The target is Gp35 from an unclassified member of the Caudoviricetes, possibly a single domain of the protein: MPRKSEGAGSKLPPFFDRQKFLHQTRNMTQMEVAEVIGKSQSYISYIKSGKVEILTNDVTPLINQGFGRAEDYINEKYL

The starting binder is a nanobody of 120 residues: QVQLVESGGGLVQPGGSLRLSCAASGFLSSSLINSWVRQAPGEGFEWVSSISRRGNTYDGDSAKGRFTTSRDDAKNTLYLQMSNLQPEDTGVYYCATLRLPGILTLRWSWGQGTQVTVSS

In silico complex, binder last:
Amino acid sequence: MPRKSEGAGSKLPPFFDRQKFLHQTRNMTQMEVAEVIGKSQSYISYIKSGKVEILTNDVTPLINQGFGRAEDYINEKYL
Amino acid sequence: QVQLVESGGGLVQPGGSLRLSCAASGFLSSSLINSWVRQAPGEGFEWVSSISRRGNTYDGDSAKGRFTTSRDDAKNTLYLQMSNLQPEDTGVYYCATLRLPGILTLRWSWGQGTQVTVSS
Repeated sequence: MPRKSEGAGSKLPPFFDRQKFLHQTRNMTQMEVAEVIGKSQSYISYIKSGKVEILTNDVTPLINQGFGRAEDYINEKYL
Repeated sequence: QVQLVESGGGLVQPGGSLRLSCAASGFLSSSLINSWVRQAPGEGFEWVSSISRRGNTYDGDSAKGRFTTSRDDAKNTLYLQMSNLQPEDTGVYYCATLRLPGILTLRWSWGQGTQVTVSS
């Protein structure tokens, strides 16, 4: 099984859309988003500024807690 | 969990063609994104192409003009038609699917890969 290559330095396209992510989390504090996805607040700041790509593991916990559906996070060009 | 099995790889001369297949144990039409990804020796993964649930295709720079991704829902199979192959296309080709198995889990699934070697 190949290693997953989703993340920084990956050549996979950015399937997830930053603006959609921000929209789906708009009623949450940065601390709340970080707690839900299991990351630091600085990681959330990097998402907001575009310094990191949004990964599957960032989105799945939000979907699991009812913050949108998978399609609500995916860049429209890939739908 | 879906299982993915790639096939169709082999040795081909420069300028040649191959058709890769990816047989799935689950419905590919329920996947959000179905992708072909390759890895050259000693390199990281490189995205080749994707097909969306609606059937729209998206190609990486290495594939444009030469490779075509398609999906046969009746056979539950993803295809990569490769033409005008060159030595730099050598590598292991994987299919990968982004799925929502049930409402609660968004997950990439990967096949084991099929070797493509382009050499004289």

The site combines a loop near the target's N-terminus, a helical stretch from Thr56 to Asn64, and the C-terminal region. Numbering runs sequentially along each chain, not by an antibody scheme. All structures here are modelled, and each effect on binding is judged by a computed score for the interface, not by experiment.

At the start, the binder's CDR1 places Leu32 against target Ile74 and Ile33 against Phe15. In CDR2, Arg54 and Tyr58 meet the target's last three residues. CDR3 reaches the helical stretch through Leu104, Leu106 and Trp108, while framework aromatics, including Phe45 and Trp47, cover the target's N-terminal loop. Each mutant is compared with the parent, meaning the best design so far.

L98R scores below the parent. The binder's Leu98, in CDR3, only grazes target Phe16 and Thr56, and with arginine there the complex cannot be modelled reliably. A long, charged side chain is probably hard to accommodate beside this largely nonpolar patch.

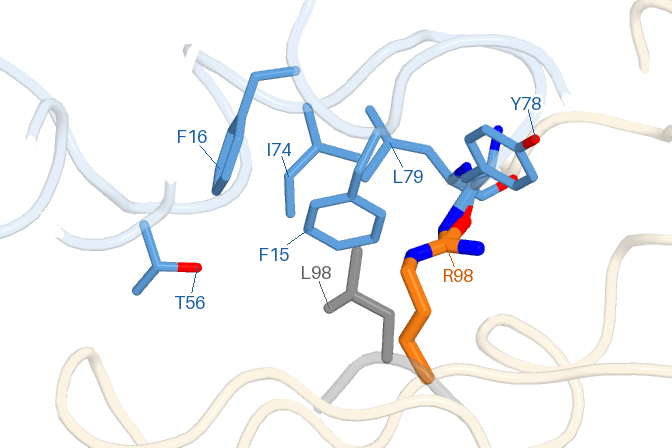
L98R near target Phe15, Phe16 and Thr56, with the old side chain in gray, the new one in orange and target residues in blue. Only one of the repeated predictions is pictured each time, with dashes for its possible hydrogen bonds; the text counts only contacts that most of the models share.

S35L is level with the parent. In CDR1, leucine turns the serine's faint contact with target Phe15 into real packing, and the binder's Trp47 gains a contact with target Tyr78. The added nonpolar contact brings no predicted benefit, so the substitution is not kept.

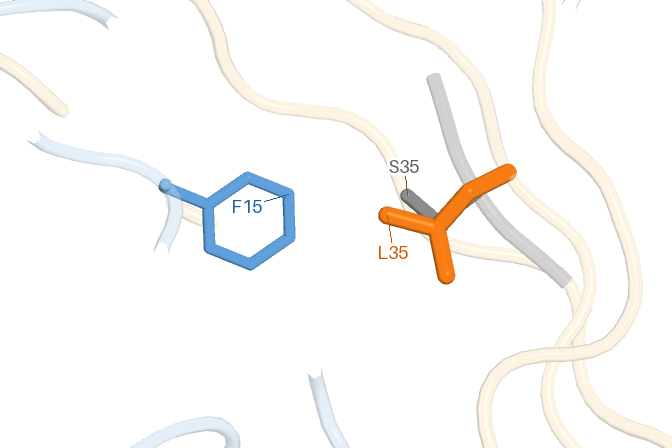
S35L beside target Phe15.

The double mutant N56R+W108Y is inferior by the score, and its placement on the target is uncertain. The binder's Asn56, in CDR2, scarcely reaches target Leu79, whereas Trp108 hydrogen-bonds to target Glu6 and Thr56 and packs against Phe15. Replacing the tryptophan is the likelier cause, but this pair cannot separate the two effects.

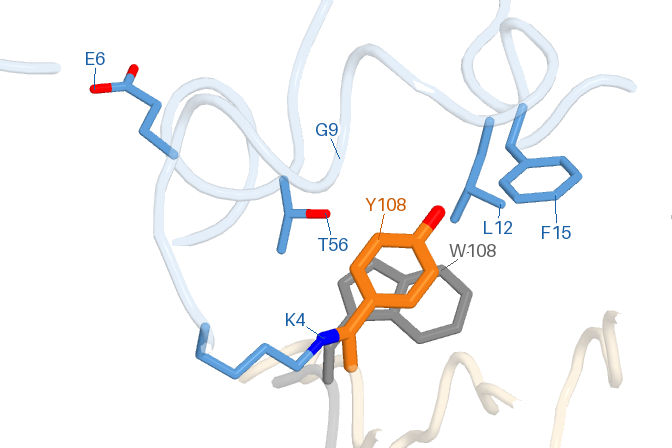
W108Y with target residues including Glu6, Phe15 and Thr56.

S52V makes no appreciable difference to the score. The CDR2 serine lies at the edge of target Tyr78 and Leu79, and valine packs against Tyr78. A small nonpolar group appears to be tolerated here without being rewarded, and the parent stays.

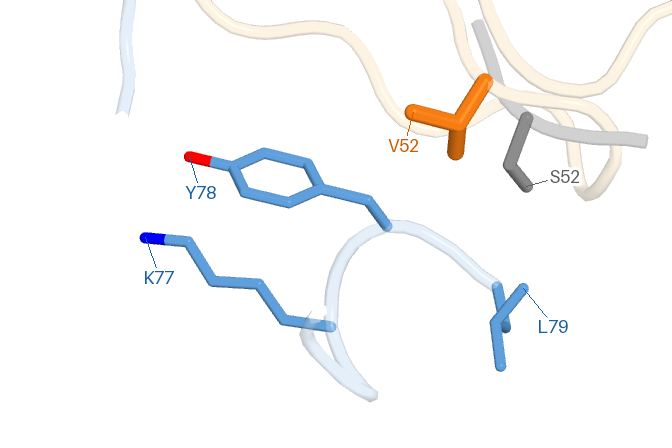
S52V next to target Lys77, Tyr78 and Leu79.

Aspartate at the same position, S52D, scores below the parent. No dependable binding pose emerges. A carboxylate is costly to remove from water, and the nonpolar surfaces of target Tyr78 and Leu79 would offer little in return.

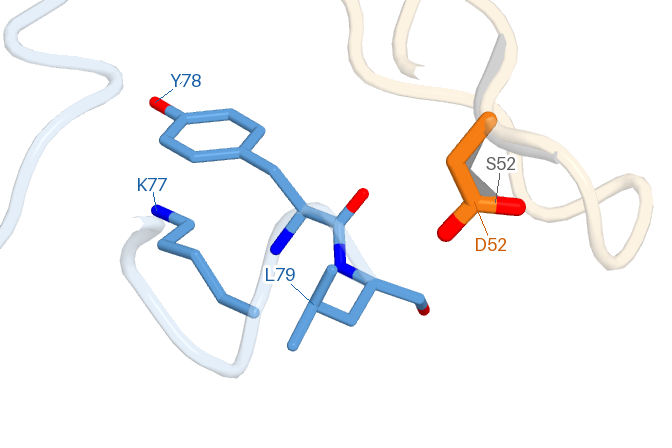
S52D laid onto the parent's pose, near target Lys77, Tyr78 and Leu79.

L32G is inferior to the parent. The binder's Leu32 rests on target Ile74, and the glycine mutant has no well-defined position on the target. Glycine removes the side chain and makes the backbone more flexible, either of which could weaken the hold of CDR1.

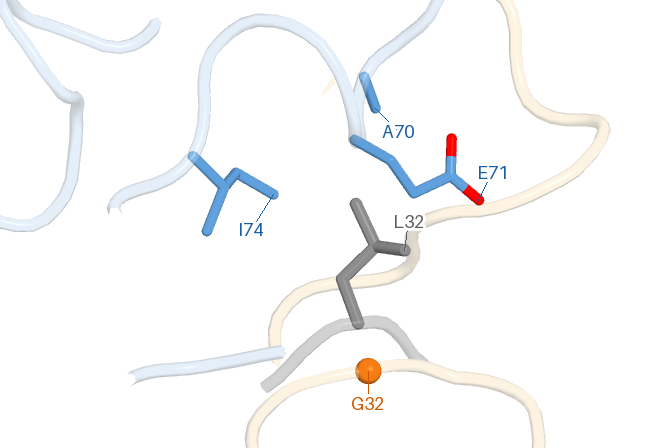
L32G opposite target Ala70, Glu71 and Ile74.

With I33V, the score falls below the parent's. The binder's Ile33 packs against target Phe15, and although valine is only one carbon smaller, the mutant cannot be placed with confidence. This suggests that the contact depends on a close fit.

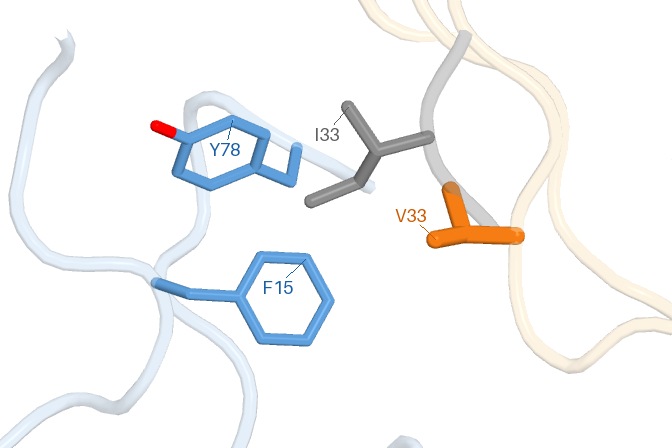
I33V beside target Phe15 and Tyr78.

L32F is superior by the score and becomes the parent. Where leucine met only target Ile74, phenylalanine covers Ala70, Glu71 and Ile74. The binder's Arg54 also gains a hydrogen bond to the backbone of target Leu79. The broad, flat ring seems to use helix surface that leucine left uncovered, in keeping with the poor result for glycine.

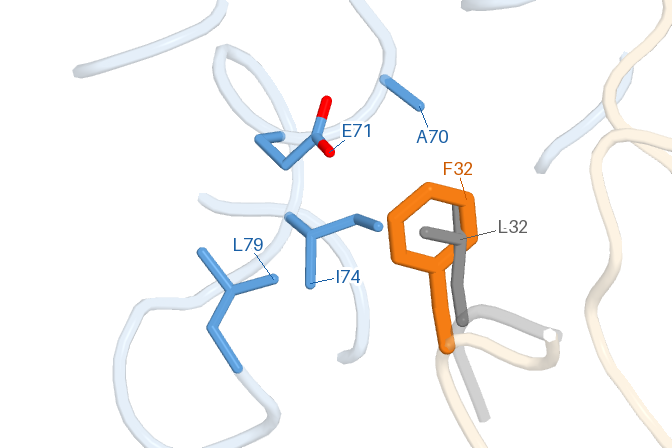
L32F with target Ala70, Glu71, Ile74 and Leu79.

S52T scores below this new parent. The binder's Ser52 now packs against target Tyr78, and threonine does the same. The losses lie elsewhere: binder Phe45 gives up a backbone-to-backbone hydrogen bond with target Ser10, Trp47 leaves Phe15, and Trp108 loses its hydrogen bond to Glu6. The local contacts do not explain this, and bulk alone is a poor explanation, since the similarly shaped valine was neutral in the earlier parent.

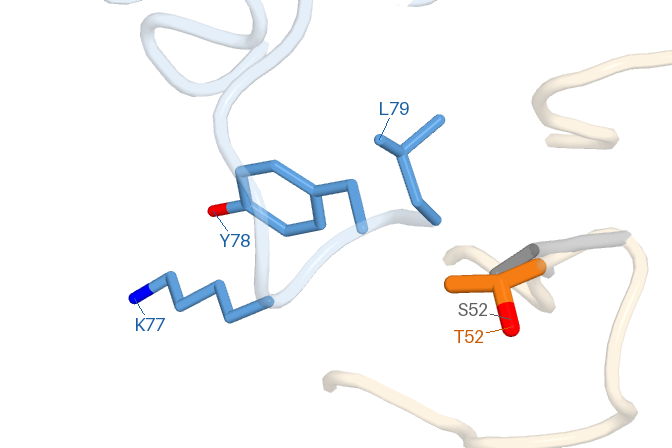
S52T near target Lys77, Tyr78 and Leu79.

W108Q scores far below the parent. The binder's tryptophan hydrogen-bonds to target Glu6 and Thr56 and packs against Glu6 and Phe15, whereas the glutamine mutant yields no trustworthy pose. Glutamine can form hydrogen bonds but lacks the large, rigid indole ring. This single substitution shows that Trp108 matters to the prediction, probably by combining polar and nonpolar contacts in one side chain.

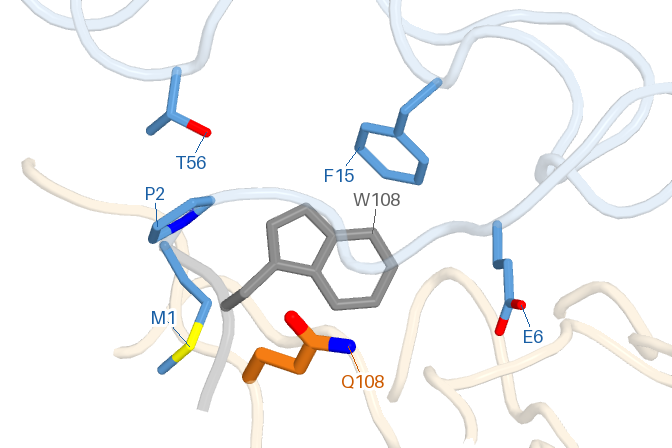
W108Q with target residues including Glu6, Phe15 and Thr56.

F32G+L106R is far inferior by the score, with no reliable model of the complex. It removes the binder's ring from target Ala70, Glu71 and Ile74, and it puts a charge where Leu106 packs against target Phe16, Thr56 and Ala70. Leu106 also makes a backbone hydrogen bond to target Thr60. Glycine at position 32 was already unfavorable alone, so the arginine's share of the loss is unknown.

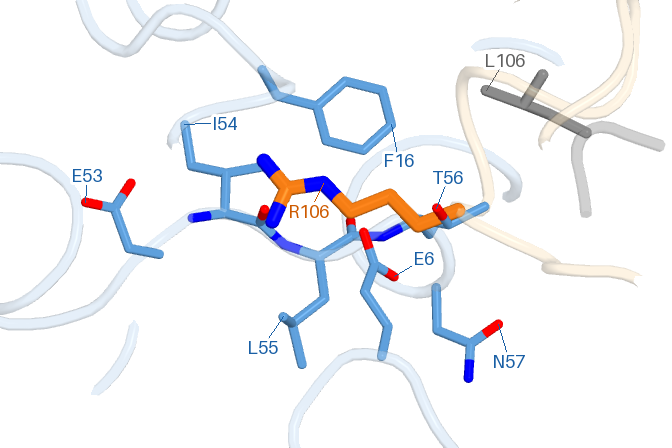
L106R laid onto the parent's pose, near target residues including Glu6, Phe16 and Thr56.

F32Y+P101I scores above the parent, and both substitutions are carried forward. Tyrosine keeps the ring's contacts with target Ala70, Glu71 and Ile74, extends to Leu79, and adds a hydrogen bond to Glu71. Its hydroxyl is well suited to an acidic residue bordering a nonpolar patch. Position 101, in the binder's CDR3, has no persistent target contact as either proline or isoleucine. The contacts point to the tyrosine, but replacing a proline can change a loop, and neither substitution is tested alone.

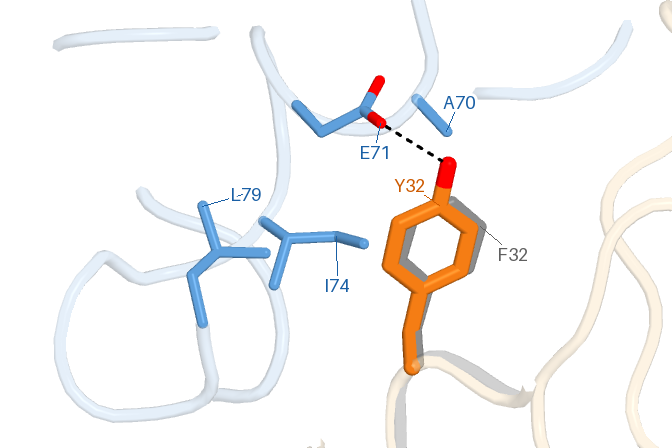
F32Y with target Ala70, Glu71, Ile74 and Leu79.

S50H+L98I falls far below the parent. In CDR2, Ser50 only brushes target Phe15 and Tyr78, while histidine hydrogen-bonds to the backbone of Lys77. The binder's Leu98, which by now packs against target Thr56, becomes an isoleucine that hardly reaches Phe15.

The whole binder also shifts. It gains contacts from Trp47 to target Lys11, Ser52 to the Leu79 backbone and Leu104 to Phe16, but loses those from Tyr32 to target Ala70, Phe45 to Lys4 and Trp47 to Phe15. Whichever substitution drives the movement, the new hydrogen bonds do not appear to compensate for it.

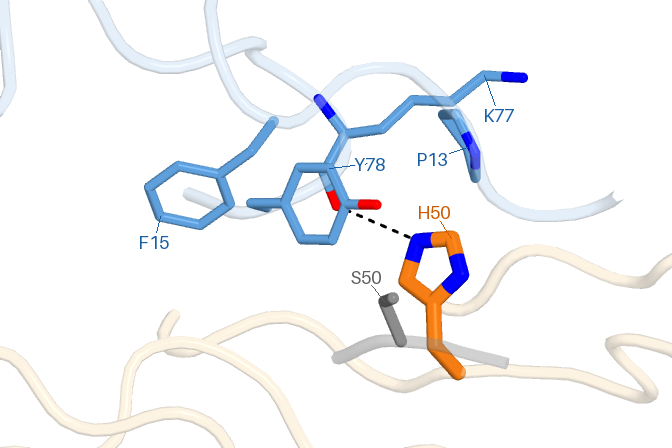
S50H among target Pro13, Phe15, Lys77 and Tyr78.

R99H is superior by the score and is adopted into the parent. Neither arginine nor histidine at this CDR3 position makes a lasting contact with the target, and the binder's Arg54 even loses its hydrogen bond to the backbone of target Leu79. The contacts therefore do not account for the gain. An indirect effect on loop shape or charge is possible.

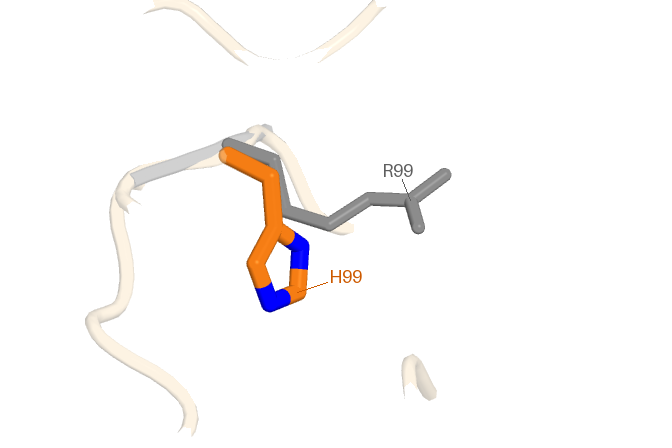
R99H, with no target residue close enough to be drawn.

L104I scores below the parent. In CDR3, Leu104 packs against target Ile63, and isoleucine meets both Ile63 and Asn64, while the binder's Trp47 loses contact with target Glu6. Isoleucine branches closer to the backbone and may seat the loop differently. Touching an additional residue is not enough to improve predicted binding.

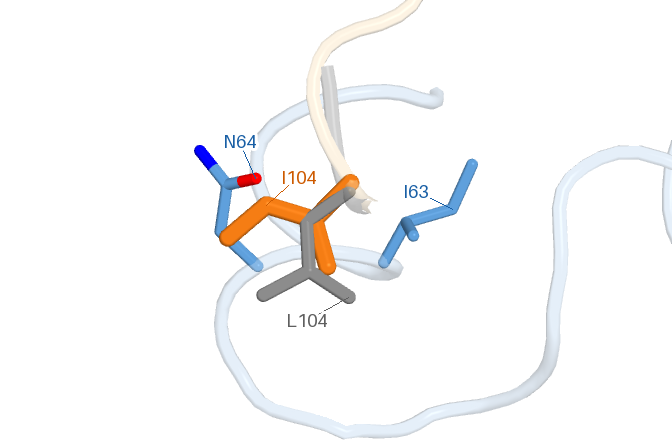
L104I against target Ile63 and Asn64.

Y32R+R54T is far inferior to the parent. Of the tyrosine's contacts, arginine keeps only the one with target Ile74, and it forms no salt bridge with Glu71 despite their opposite charges. At binder position 54, threonine replaces packing against target Leu79 with a hydrogen bond to its backbone. Binder Trp47 gains target Lys11, but Leu98 leaves Thr56 and Leu106 loses its backbone hydrogen bond to Thr60. Losing the ring fits the other results at position 32, although R54T may contribute too.

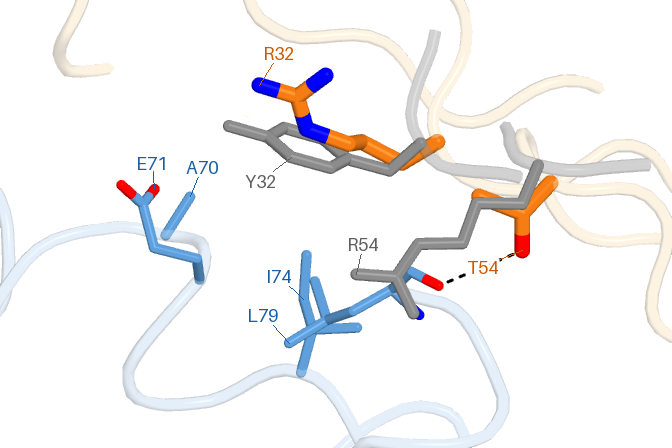
Y32R+R54T with target Ala70, Glu71, Ile74 and Leu79.

I33V+L98I also scores far below the parent. The binder's Ile33 now packs against both target Phe15 and Tyr78, and valine retains both contacts, while isoleucine at position 98 trades target Thr56 for Phe15. Binder Arg54 regains its hydrogen bond to target Leu79, but Phe45 loses Arg3 and the backbone bond with Ser10, and Trp47 loses Glu6. I33V was unfavorable alone in an earlier parent. L98I has now appeared in two very poor mutants, which makes it suspect without isolating its effect.

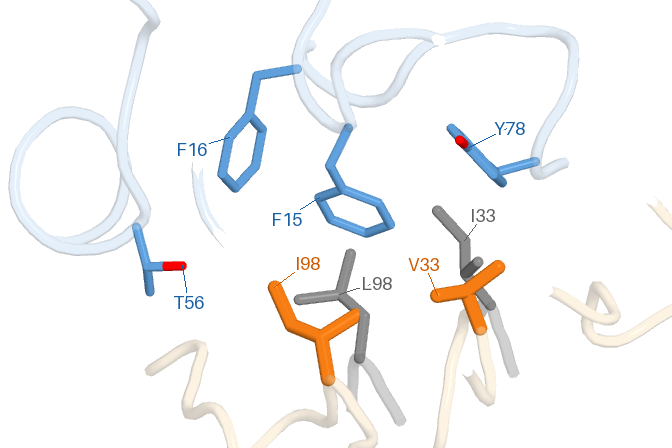
I33V+L98I near target Phe15, Phe16, Thr56 and Tyr78.

For I33N, the score is far inferior to the parent's, and the binder's position is left unresolved. Asparagine puts a polar amide where isoleucine packs against the rings of target Phe15 and Tyr78. Such a group would probably give up hydrogen bonds to water without finding good replacements.

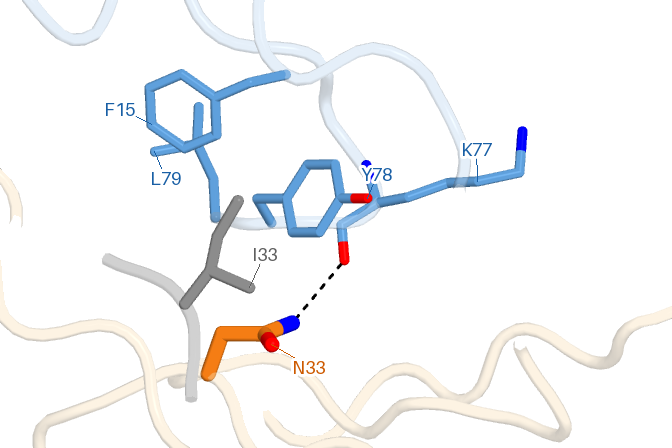
I33N with target Phe15, Lys77, Tyr78 and Leu79.

I33L scores below the parent. Leucine still packs against target Phe15 and Tyr78, and binder Arg54 hydrogen-bonds to the Leu79 backbone. As in I33V+L98I, however, the framework's Phe45 loses target Arg3 and Ser10, and Trp47 loses Glu6. Since valine, asparagine and leucine are all unfavorable, position 33 seems to need isoleucine's particular shape as well as its nonpolar character, perhaps to keep the framework aligned with the target's N-terminal loop.

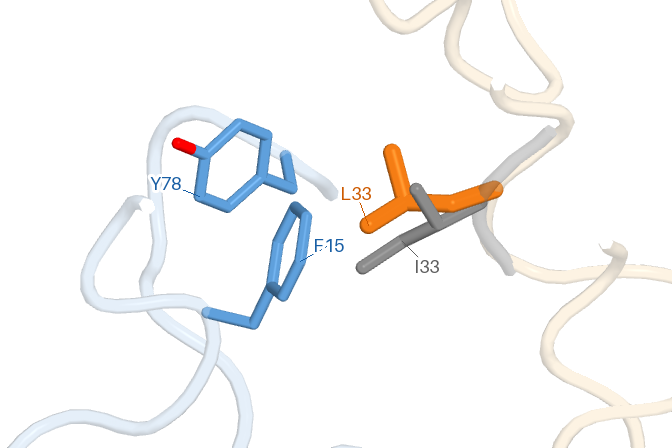
I33L beside target Phe15 and Tyr78.

The best design overall is L32Y+R99H+P101I relative to the start: QVQLVESGGGLVQPGGSLRLSCAASGFLSSSYINSWVRQAPGEGFEWVSSISRRGNTYDGDSAKGRFTTSRDDAKNTLYLQMSNLQPEDTGVYYCATLHLIGILTLRWSWGQGTQVTVSS

It scores far above the starting nanobody, although its predicted interface is only moderately confident.

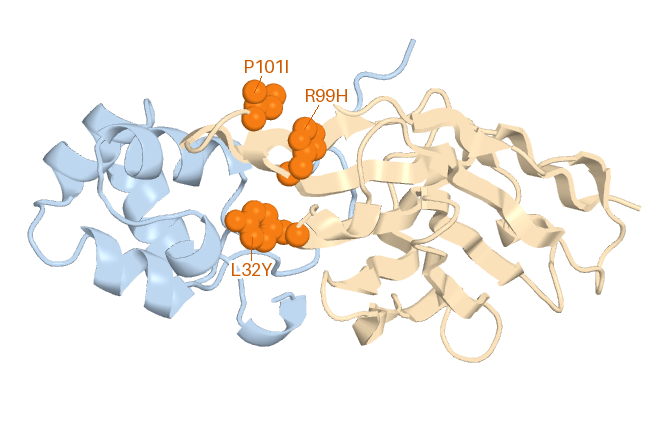
The whole final complex, with the target in pale blue, the binder in pale orange and the side chains that differ from the start as orange spheres.

For this target, the predictions favor an aromatic ring at binder position 32, covering target Ala70, Glu71 and Ile74, with tyrosine also able to hydrogen-bond to Glu71. They favor isoleucine at 33 against target Phe15 and Tyr78, and tryptophan at 108 between Glu6, Phe15 and Thr56. Leucine is preferred to the alternatives tried at 98 and 104, beside target Thr56 and Ile63. Leu106 is well packed in the model, though never varied alone. The binder's His99 and Ile101 belong to the best design but have no steady contact to explain their role.

The rest of the modelled interface is not probed by substitution. Binder Tyr58 holds target Lys77 and Tyr78, Asp61 forms a salt bridge with Lys11, and Phe45, Trp47, Tyr94 and Trp110 line the N-terminal segment. Several lower-scoring mutants lose Phe45 or Trp47 contacts, so these appear worth preserving.

The predictions disfavor removing the side chain at binder position 32, placing polar residues at 33 or 108, and introducing arginine at 98 or aspartate or threonine at 52. Extra nonpolar bulk at 35 or 52 brings no computed gain, and even exchanging leucine and isoleucine at 33 or 104 lowers the score.